# Mutating a minibinder against a putative quinol monooxygenase

The target is a putative quinol monooxygenase from Enterococcus viikkiensis.

Target sequence: MIIVNAKFQVKPEKRDEFLSDIKKLITYTKAELGNLTYDLYQETEDENSFMMVENWEDESSAQAHSQSLPFLEFSEKVASYSARKPELKVARMN

Starting binder: SNLASLNLSKAEQEELAKEDEEEMKVSQALLKKLSKQQDALEETKKNKKSGADEEKIKEQEKQIEETLAELKVVKKRLRRIRALRKAAAAN

In silico complex, binder last:
């Protein structure tokens, strides 16, 4: 199992656009075969701070997601939403 | 009890492999369809000008929901097929 935590700090004026765009990615990703979890969380004390919590069956499933058109399209827009570079943490569980 | 253990004939294992391949093709086609439906919905929302566009958005959302329901069925079937194949391989 692959665990991915992706932290986003978004610009206040881009938050609604970010949420609208990432909703499409969430809908697509939850339908991917190897996806176990794909949930977005908002920090209770910072409405512009978000964490995507992802669980994948294996590396091949996570890799297929990272090469999907919806992911690539979202990735092209990430810099425009971001107050700072997103942080990605990956863990492998046996 | 060992519910993960399963004895399947060679013919039965070959049939499961064929079903896996067929369902994977269906899943990939439905994911591609979903992506196209999402792009079409976004285009309609971007250009929205009237109540007729609101009706089109509702229909497009319904079509997406139908595709997601199909994907859910295929995903569940594939997980079951793969669980059976894994159990057979453990014996």
């Amino acid at each position: 199992m692959i665990i991915v935590n992706a932290k986003f700090q978004v610009k206040p004026e881009k938050r609604d656009e970010f949420l609208s765009d990432i909703k499409k990615l969430i809908t697509y990703t939850k339908a991917e075969l190897g996806n176990l979890t794909y949930d977005l969380y908002q920090e209770t004390e910072d409405e512009n701070s978000f964490m995507m919590v992802e669980n994948w069956e294996d590396e091949s499933s996570a890799q297929a997601h990272s090469q999907s058109l919806p992911f690539l399209e979202f990735s092209e827009k990430v810099a425009s939403y971001s107050a700072r570079k997103p942080e990605l943490k990956v863990a492998r569980m046996n | 009890s060992n519910l993960a253990s399963l004895n399947l004939s060679k013919a039965e294992q070959e049939e499961l492999a064929k079903e896996d391949e067929e369902e994977m093709k269906v899943s990939q086609a439905l994911l591609k369809k979903l992506s196209k439906q999402q792009d079409a919905l976004e285009e309609t929302k971007k250009n929205k000008k009237s109540g007729a566009d609101e009706e089109k958005i509702k229909e497009q959302e319904k079509q997406i929901e139908e595709t997601l329901a199909e994907l859910k069925v295929v995903k569940k079937r594939l997980r079951r097929i793969r669980a059976l194949r894994k159990a057979a391989a453990a014996n």

Every structure and every change in binding described here is a computational prediction, unconfirmed by measurement.

## Step 1: Q38N

Following Q38N, the binder is predicted to bind more weakly than the starting design, our first incumbent. Gln38, in the binder's first helix, hydrogen bonds to the backbone of target Lys24. Asparagine rests against target Lys24 and Thr27 but loses that bond, probably because its amide sits on a side chain one carbon shorter. Binder Leu34 also loses contact with target Tyr28, and binder Lys45 ends up near the like charge of target Lys23. Gln38 stays.

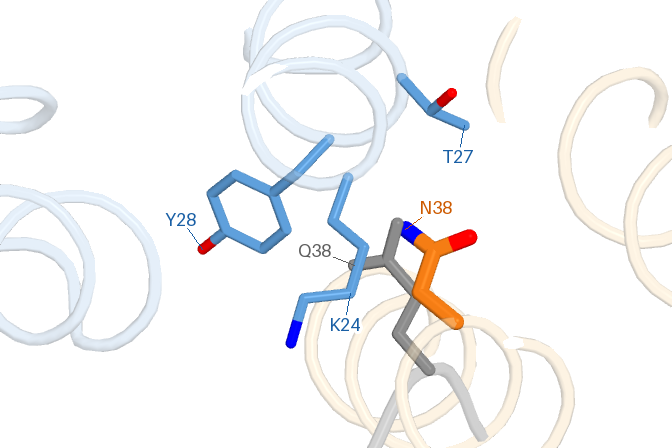
Q38N beside target Lys24, Thr27 and Tyr28, with the old side chain in gray, the new one in orange and target residues in blue. In every panel, a dashed line is a polar contact in that particular model; the text goes by what most predictions agree on, which may be fewer bonds.

## Step 2: R82Q

Owing to R82Q, the modelled complex weakens sharply. Arg82, in the binder's second helix, only grazes target Leu33, yet with glutamine there the binder has no reliable placement. So light a contact does not explain the loss, though arginine's reach or positive charge may matter. The incumbent stands.

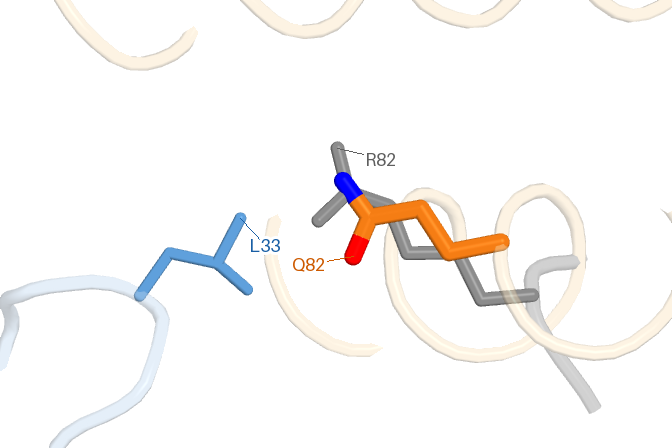
R82Q next to target Leu33.

## Step 3: L31I + E42Q

Judged against the incumbent, L31I + E42Q confers much poorer predicted binding. Both positions lie in the binder's first helix. Leu31 nestles against target Tyr28, Ala31 and Glu32, while Glu42 forms a salt bridge with target Lys24, close to the like charge of target Asp21.

Isoleucine moves the branch point toward the backbone, and glutamine gives up the attraction along with the repulsion. Either could be why the binder no longer docks convincingly, and neither is kept.

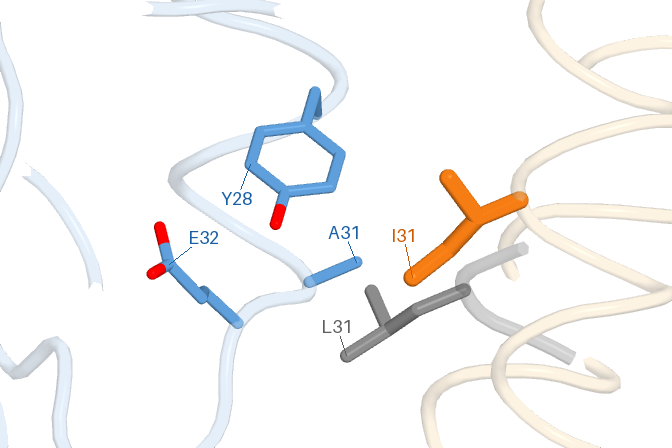
L31I with target Tyr28, Ala31 and Glu32.

## Step 4: L31V + Q38D

Here L31V + Q38D is examined, and predicted binding falls steeply. No dependable complex emerges. Valine may be too short to cover target Tyr28, Ala31 and Glu32 as leucine does. Aspartate's side chain, unlike that of binder Gln38, cannot ordinarily donate a hydrogen bond to the backbone of target Lys24. Their separate costs are unknown, and both are dropped.

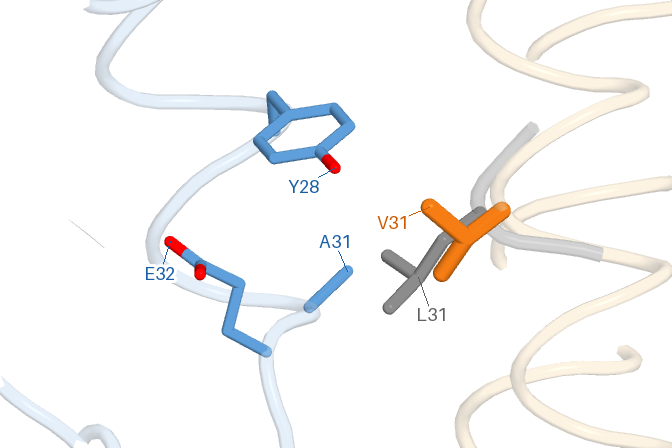
L31V, laid onto the earlier design's pose, with target Tyr28, Ala31 and Glu32.

## Step 5: L34W + L68T

L34W + L68T seems to diminish predicted affinity greatly. Leu34, in the binder's first helix, leans on target Tyr28, and Leu68, in the second, leans on target Thr27. Tryptophan adds considerable bulk at one contact while threonine removes nonpolar surface at the other. The variant's position on the target becomes uncertain, so both leucines remain.

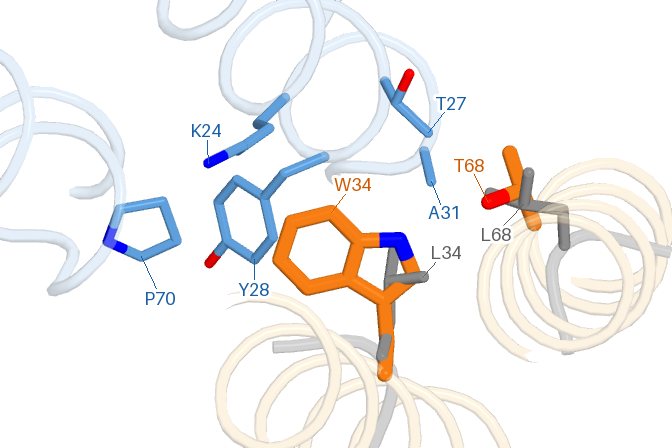
L34W + L68T among target Lys24, Thr27, Tyr28, Ala31 and Pro70.

## Step 6: L34F + R82F

Following L34F + R82F, the binder is expected to bind far more weakly. Flat rings replace the leucine against target Tyr28 and the arginine skimming target Leu33, and no clear binding arrangement survives. Losing binder Arg82 was already costly in step 2, so this pair cannot tell us whether phenylalanine alone suits position 34. The incumbent is unchanged.

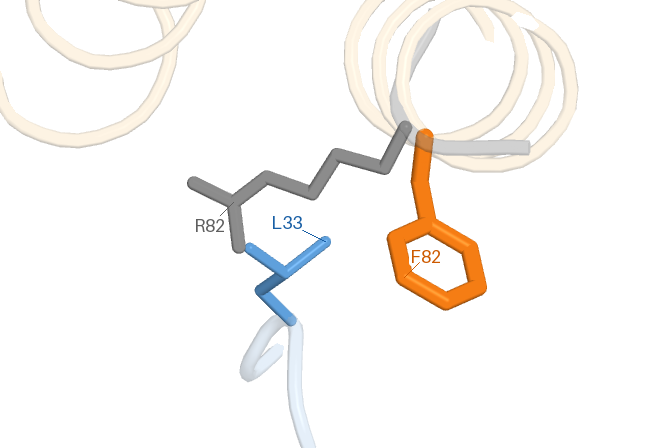
R82F, laid onto the earlier design's pose, near target Leu33.

## Step 7: S27N

With S27N, the modelled complex strengthens. Ser27, in the binder's first helix, has no lasting contact with the target, whereas asparagine just reaches Leu33 in a target loop. The longer side chain may help by extending the interface and bringing an amide near the loop's backbone, although the contact is too faint to be a full explanation. This design becomes the incumbent.

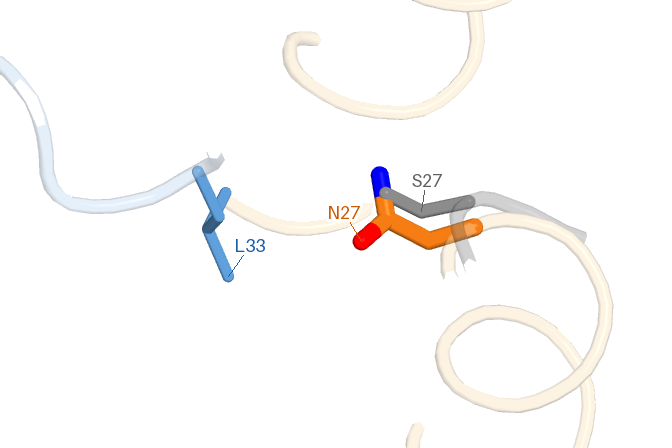
S27N near target Leu33.

## Step 8: L34I + K75Y

Against the new incumbent, L34I + K75Y confers a large drop in predicted binding. Lys75, in the binder's second helix, hydrogen bonds to the backbone of target Lys30 and Glu32 and lies along target Ala31, Glu32 and Leu33. A flexible chain ending in an amine suits such backbone oxygens, and a rigid tyrosine is unlikely to copy it.

Isoleucine also reshapes the contact with target Tyr28, so the failure to find a credible pose could come from either mutation. Both are discarded.

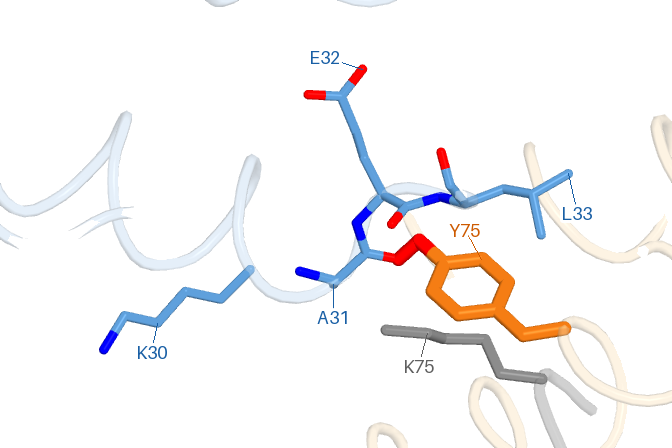
K75Y with target Lys30, Ala31, Glu32 and Leu33.

## Step 9: K75R + L78D

Next comes K75R + L78D, and predicted binding is severely diminished. Arginine keeps the charge of binder Lys75, but its broad tip may fit the target's backbone poorly. One turn along, aspartate puts a negative charge where binder Leu78 touches the nonpolar target Leu33. The variant has no trustworthy pose to separate these possibilities, and the incumbent stays.

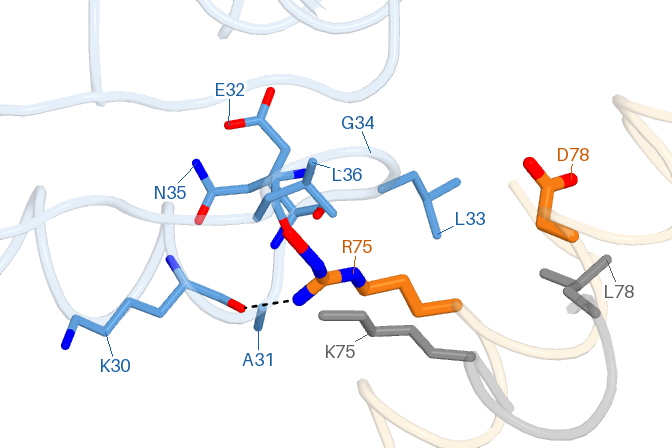
K75R + L78D along the target stretch from Lys30 to Leu36.

## Step 10: L31D + D39W

L31D + D39W appears to cut predicted affinity drastically. Aspartate brings a charge into the spot where binder Leu31 meets target Tyr28, Ala31 and the acidic Glu32. Tryptophan removes the like-charge pairing of binder Asp39 with target Glu73, but adds a large ring. Any relief it offers is hidden in a variant that does not settle on the target. Neither is carried forward.

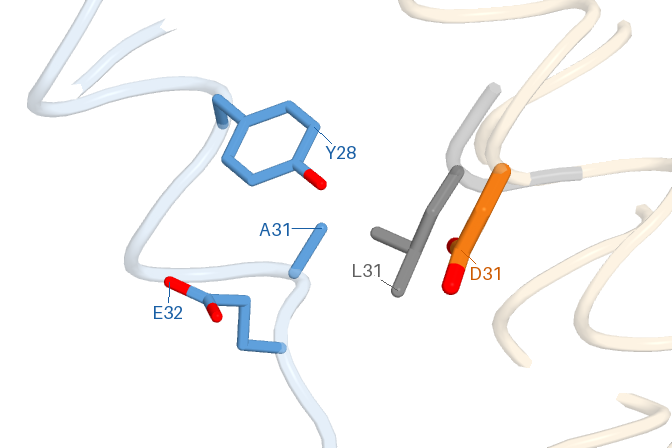
L31D, laid onto the earlier design's pose, with target Tyr28, Ala31 and Glu32.

## Step 11: L34Y

Following L34Y, the binder is predicted to hold the target far more weakly. Binder Leu34 sits against target Tyr28, and with tyrosine in its place the docking becomes unreliable. This mutation comes alone, so the loss belongs to position 34. The site seems to want leucine's particular size and shape, which would also fit the earlier pairs carrying tryptophan, phenylalanine or isoleucine. Leu34 is retained.

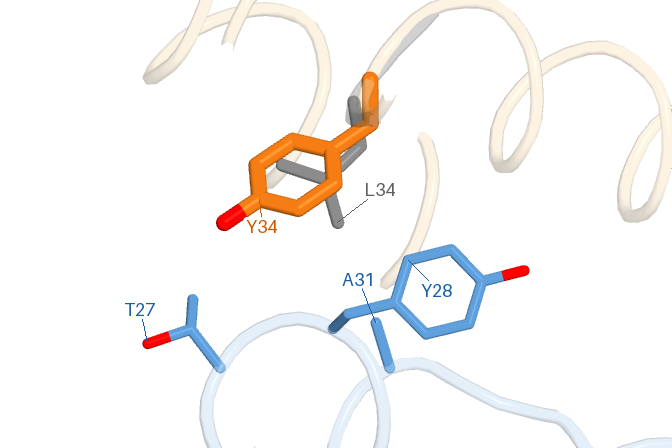
L34Y beside target Thr27, Tyr28 and Ala31.

## Step 12: E55K

With E55K, the modelled complex stays about as strong as before. Position 55, in the binder's second helix, makes no persistent target contact as either glutamate or lysine. Reversing a charge away from the interface apparently matters little, and the incumbent keeps Glu55.

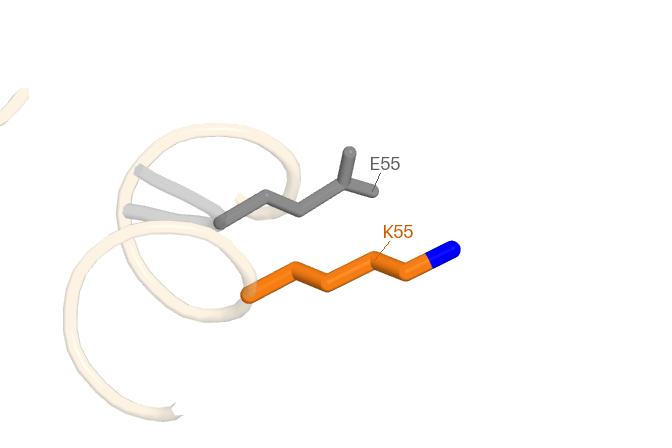
E55K, with no target residue close enough to be drawn.

## Step 13: K72D + L78G

Judged against the incumbent, K72D + L78G confers greatly improved predicted binding. Both lie in the binder's second helix. Position 72 has no stable target contact before or after, and glycine only brushes target Leu33, where Leu78 used to pack. The gain appears at binder Asn27, which now presses against target Leu33 and hydrogen bonds to the backbone of target Ala31 and Leu33.

Removing the leucine side chain may let the target loop settle closer to Asn27, a benefit that aspartate in step 9 need not share. The charge reversal at 72 could also contribute, so neither mutation gets sole credit. Both join S27N in the new incumbent.

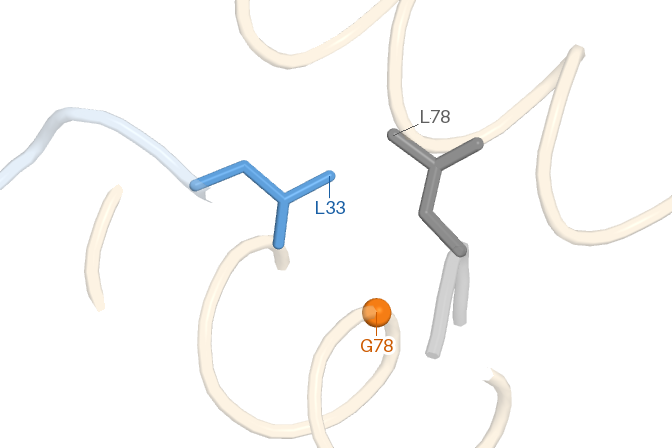
L78G next to target Leu33.

## Step 14: M24Q

Here M24Q is examined, and predicted binding is essentially unaffected. Met24, in the binder's first helix, makes only glancing contact with target Leu33, and the similarly sized glutamine does the same. Added polarity seems to be tolerated at this edge of the interface. The incumbent keeps Met24.

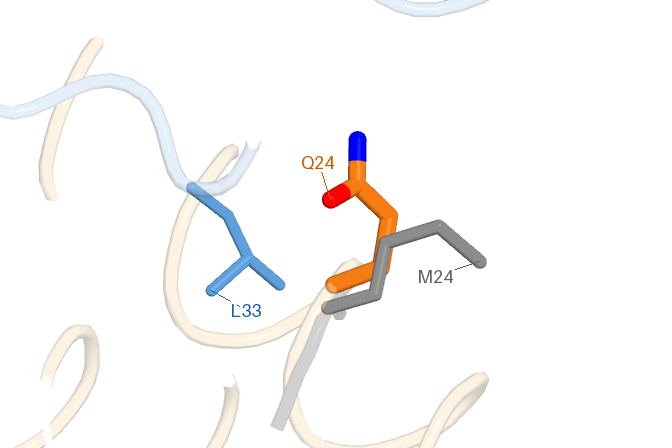
M24Q near target Leu33.

## Step 15: L31F + R79Y

L31F + R79Y seems to reduce predicted affinity heavily. Arg79, in the binder's second helix, lies against target Leu33, hydrogen bonds to its backbone and forms a salt bridge with target Glu57. Tyrosine cannot supply that positive charge, and phenylalanine at 31 may crowd target Tyr28, Ala31 and Glu32. Either could leave the binder without a well-defined position, and both are set aside.

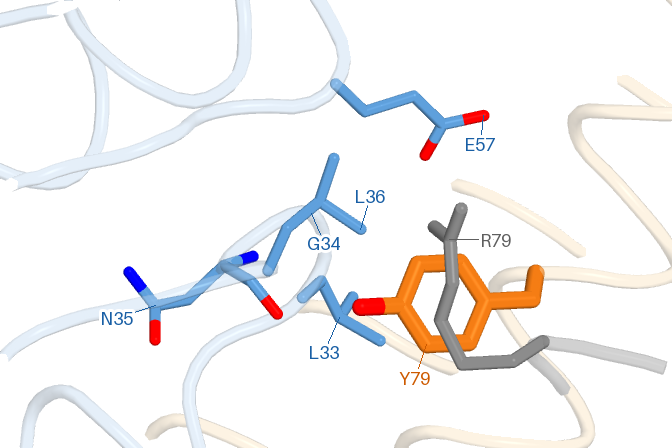
R79Y with target Leu33, Gly34, Asn35, Leu36 and Glu57.

## Step 16: L34R

Following L34R, the binder is expected to bind much more weakly. A long, charged side chain replaces the compact, nonpolar one against target Tyr28, and the complex can no longer be modelled with confidence. Like L34Y, this single mutation suggests a close fit for leucine, so the incumbent stands.

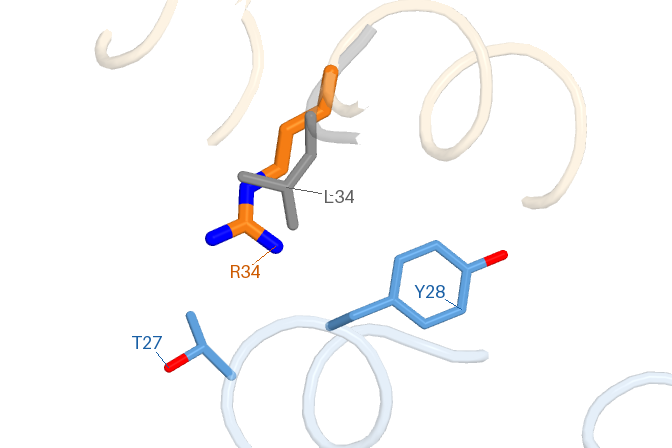
L34R beside target Thr27 and Tyr28.

## Step 17: L31W + Q38D

Owing to L31W + Q38D, the modelled complex weakens dramatically. Tryptophan may be too large for the place binder Leu31 occupies against target Tyr28, Ala31 and Glu32. Aspartate again removes binder Gln38, which touches target Lys24 and hydrogen bonds to its backbone. No convincing pose remains to apportion the damage, and neither mutation is kept.

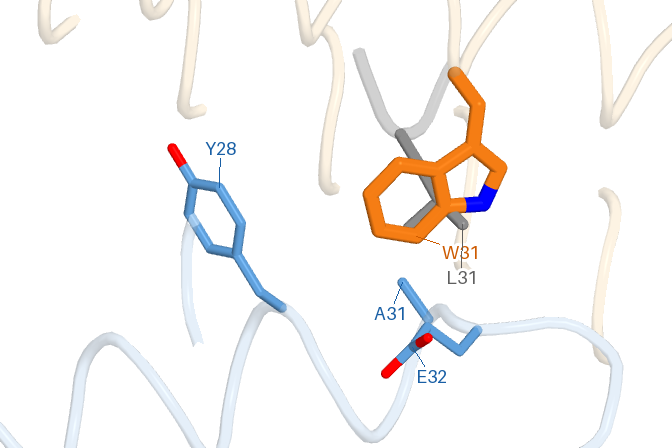
L31W with target Tyr28, Ala31 and Glu32.

## The final design

The best design is the incumbent from step 13, carrying S27N + K72D + L78G. It is predicted to bind far better than the starting design, with a confidently modelled interface.

Final binder: SNLASLNLSKAEQEELAKEDEEEMKVNQALLKKLSKQQDALEETKKNKKSGADEEKIKEQEKQIEETLAELDVVKKRGRRIRALRKAAAAN

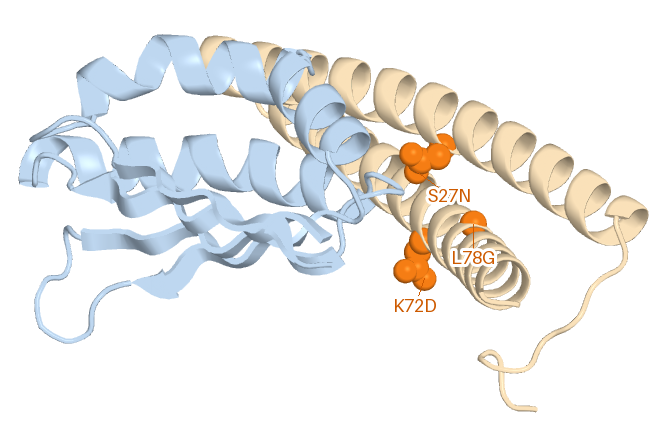
The whole final complex, with the target in pale blue, the binder in pale orange and the side chains that differ from the start as orange spheres.

## What this target wants from a binder

Along the target helix bearing Thr27, Tyr28 and Ala31, the predictions favor medium-sized nonpolar side chains: binder Leu31, Leu34, Leu68 and Leu71, with the small Ser35 also against Tyr28. The evidence is firmest for Leu34, where tyrosine and arginine each do great harm alone. Every replacement of Leu31 also fares badly, but always alongside another mutation.

Around this patch, they favor hydrogen bond donors that reach the target's backbone. Binder Gln38 serves target Lys24, while binder Asn27 and Lys75 serve the stretch from target Lys30 to Asn35. Complementary charges flank the site in the final model, with binder Asp39 and Glu42 pairing with target Lys24, and binder Arg79 and Arg82 with target Glu57. Glycine at binder position 78 is favored together with Asp72, possibly because it leaves room for target Leu33.

The predictions argue against bulky or charged replacements for the central leucines, shortening Gln38, and giving up the positive side chains at binder positions 75, 79 and 82, of which only 82 is tested alone. Binder positions 24 and 55 appear more forgiving.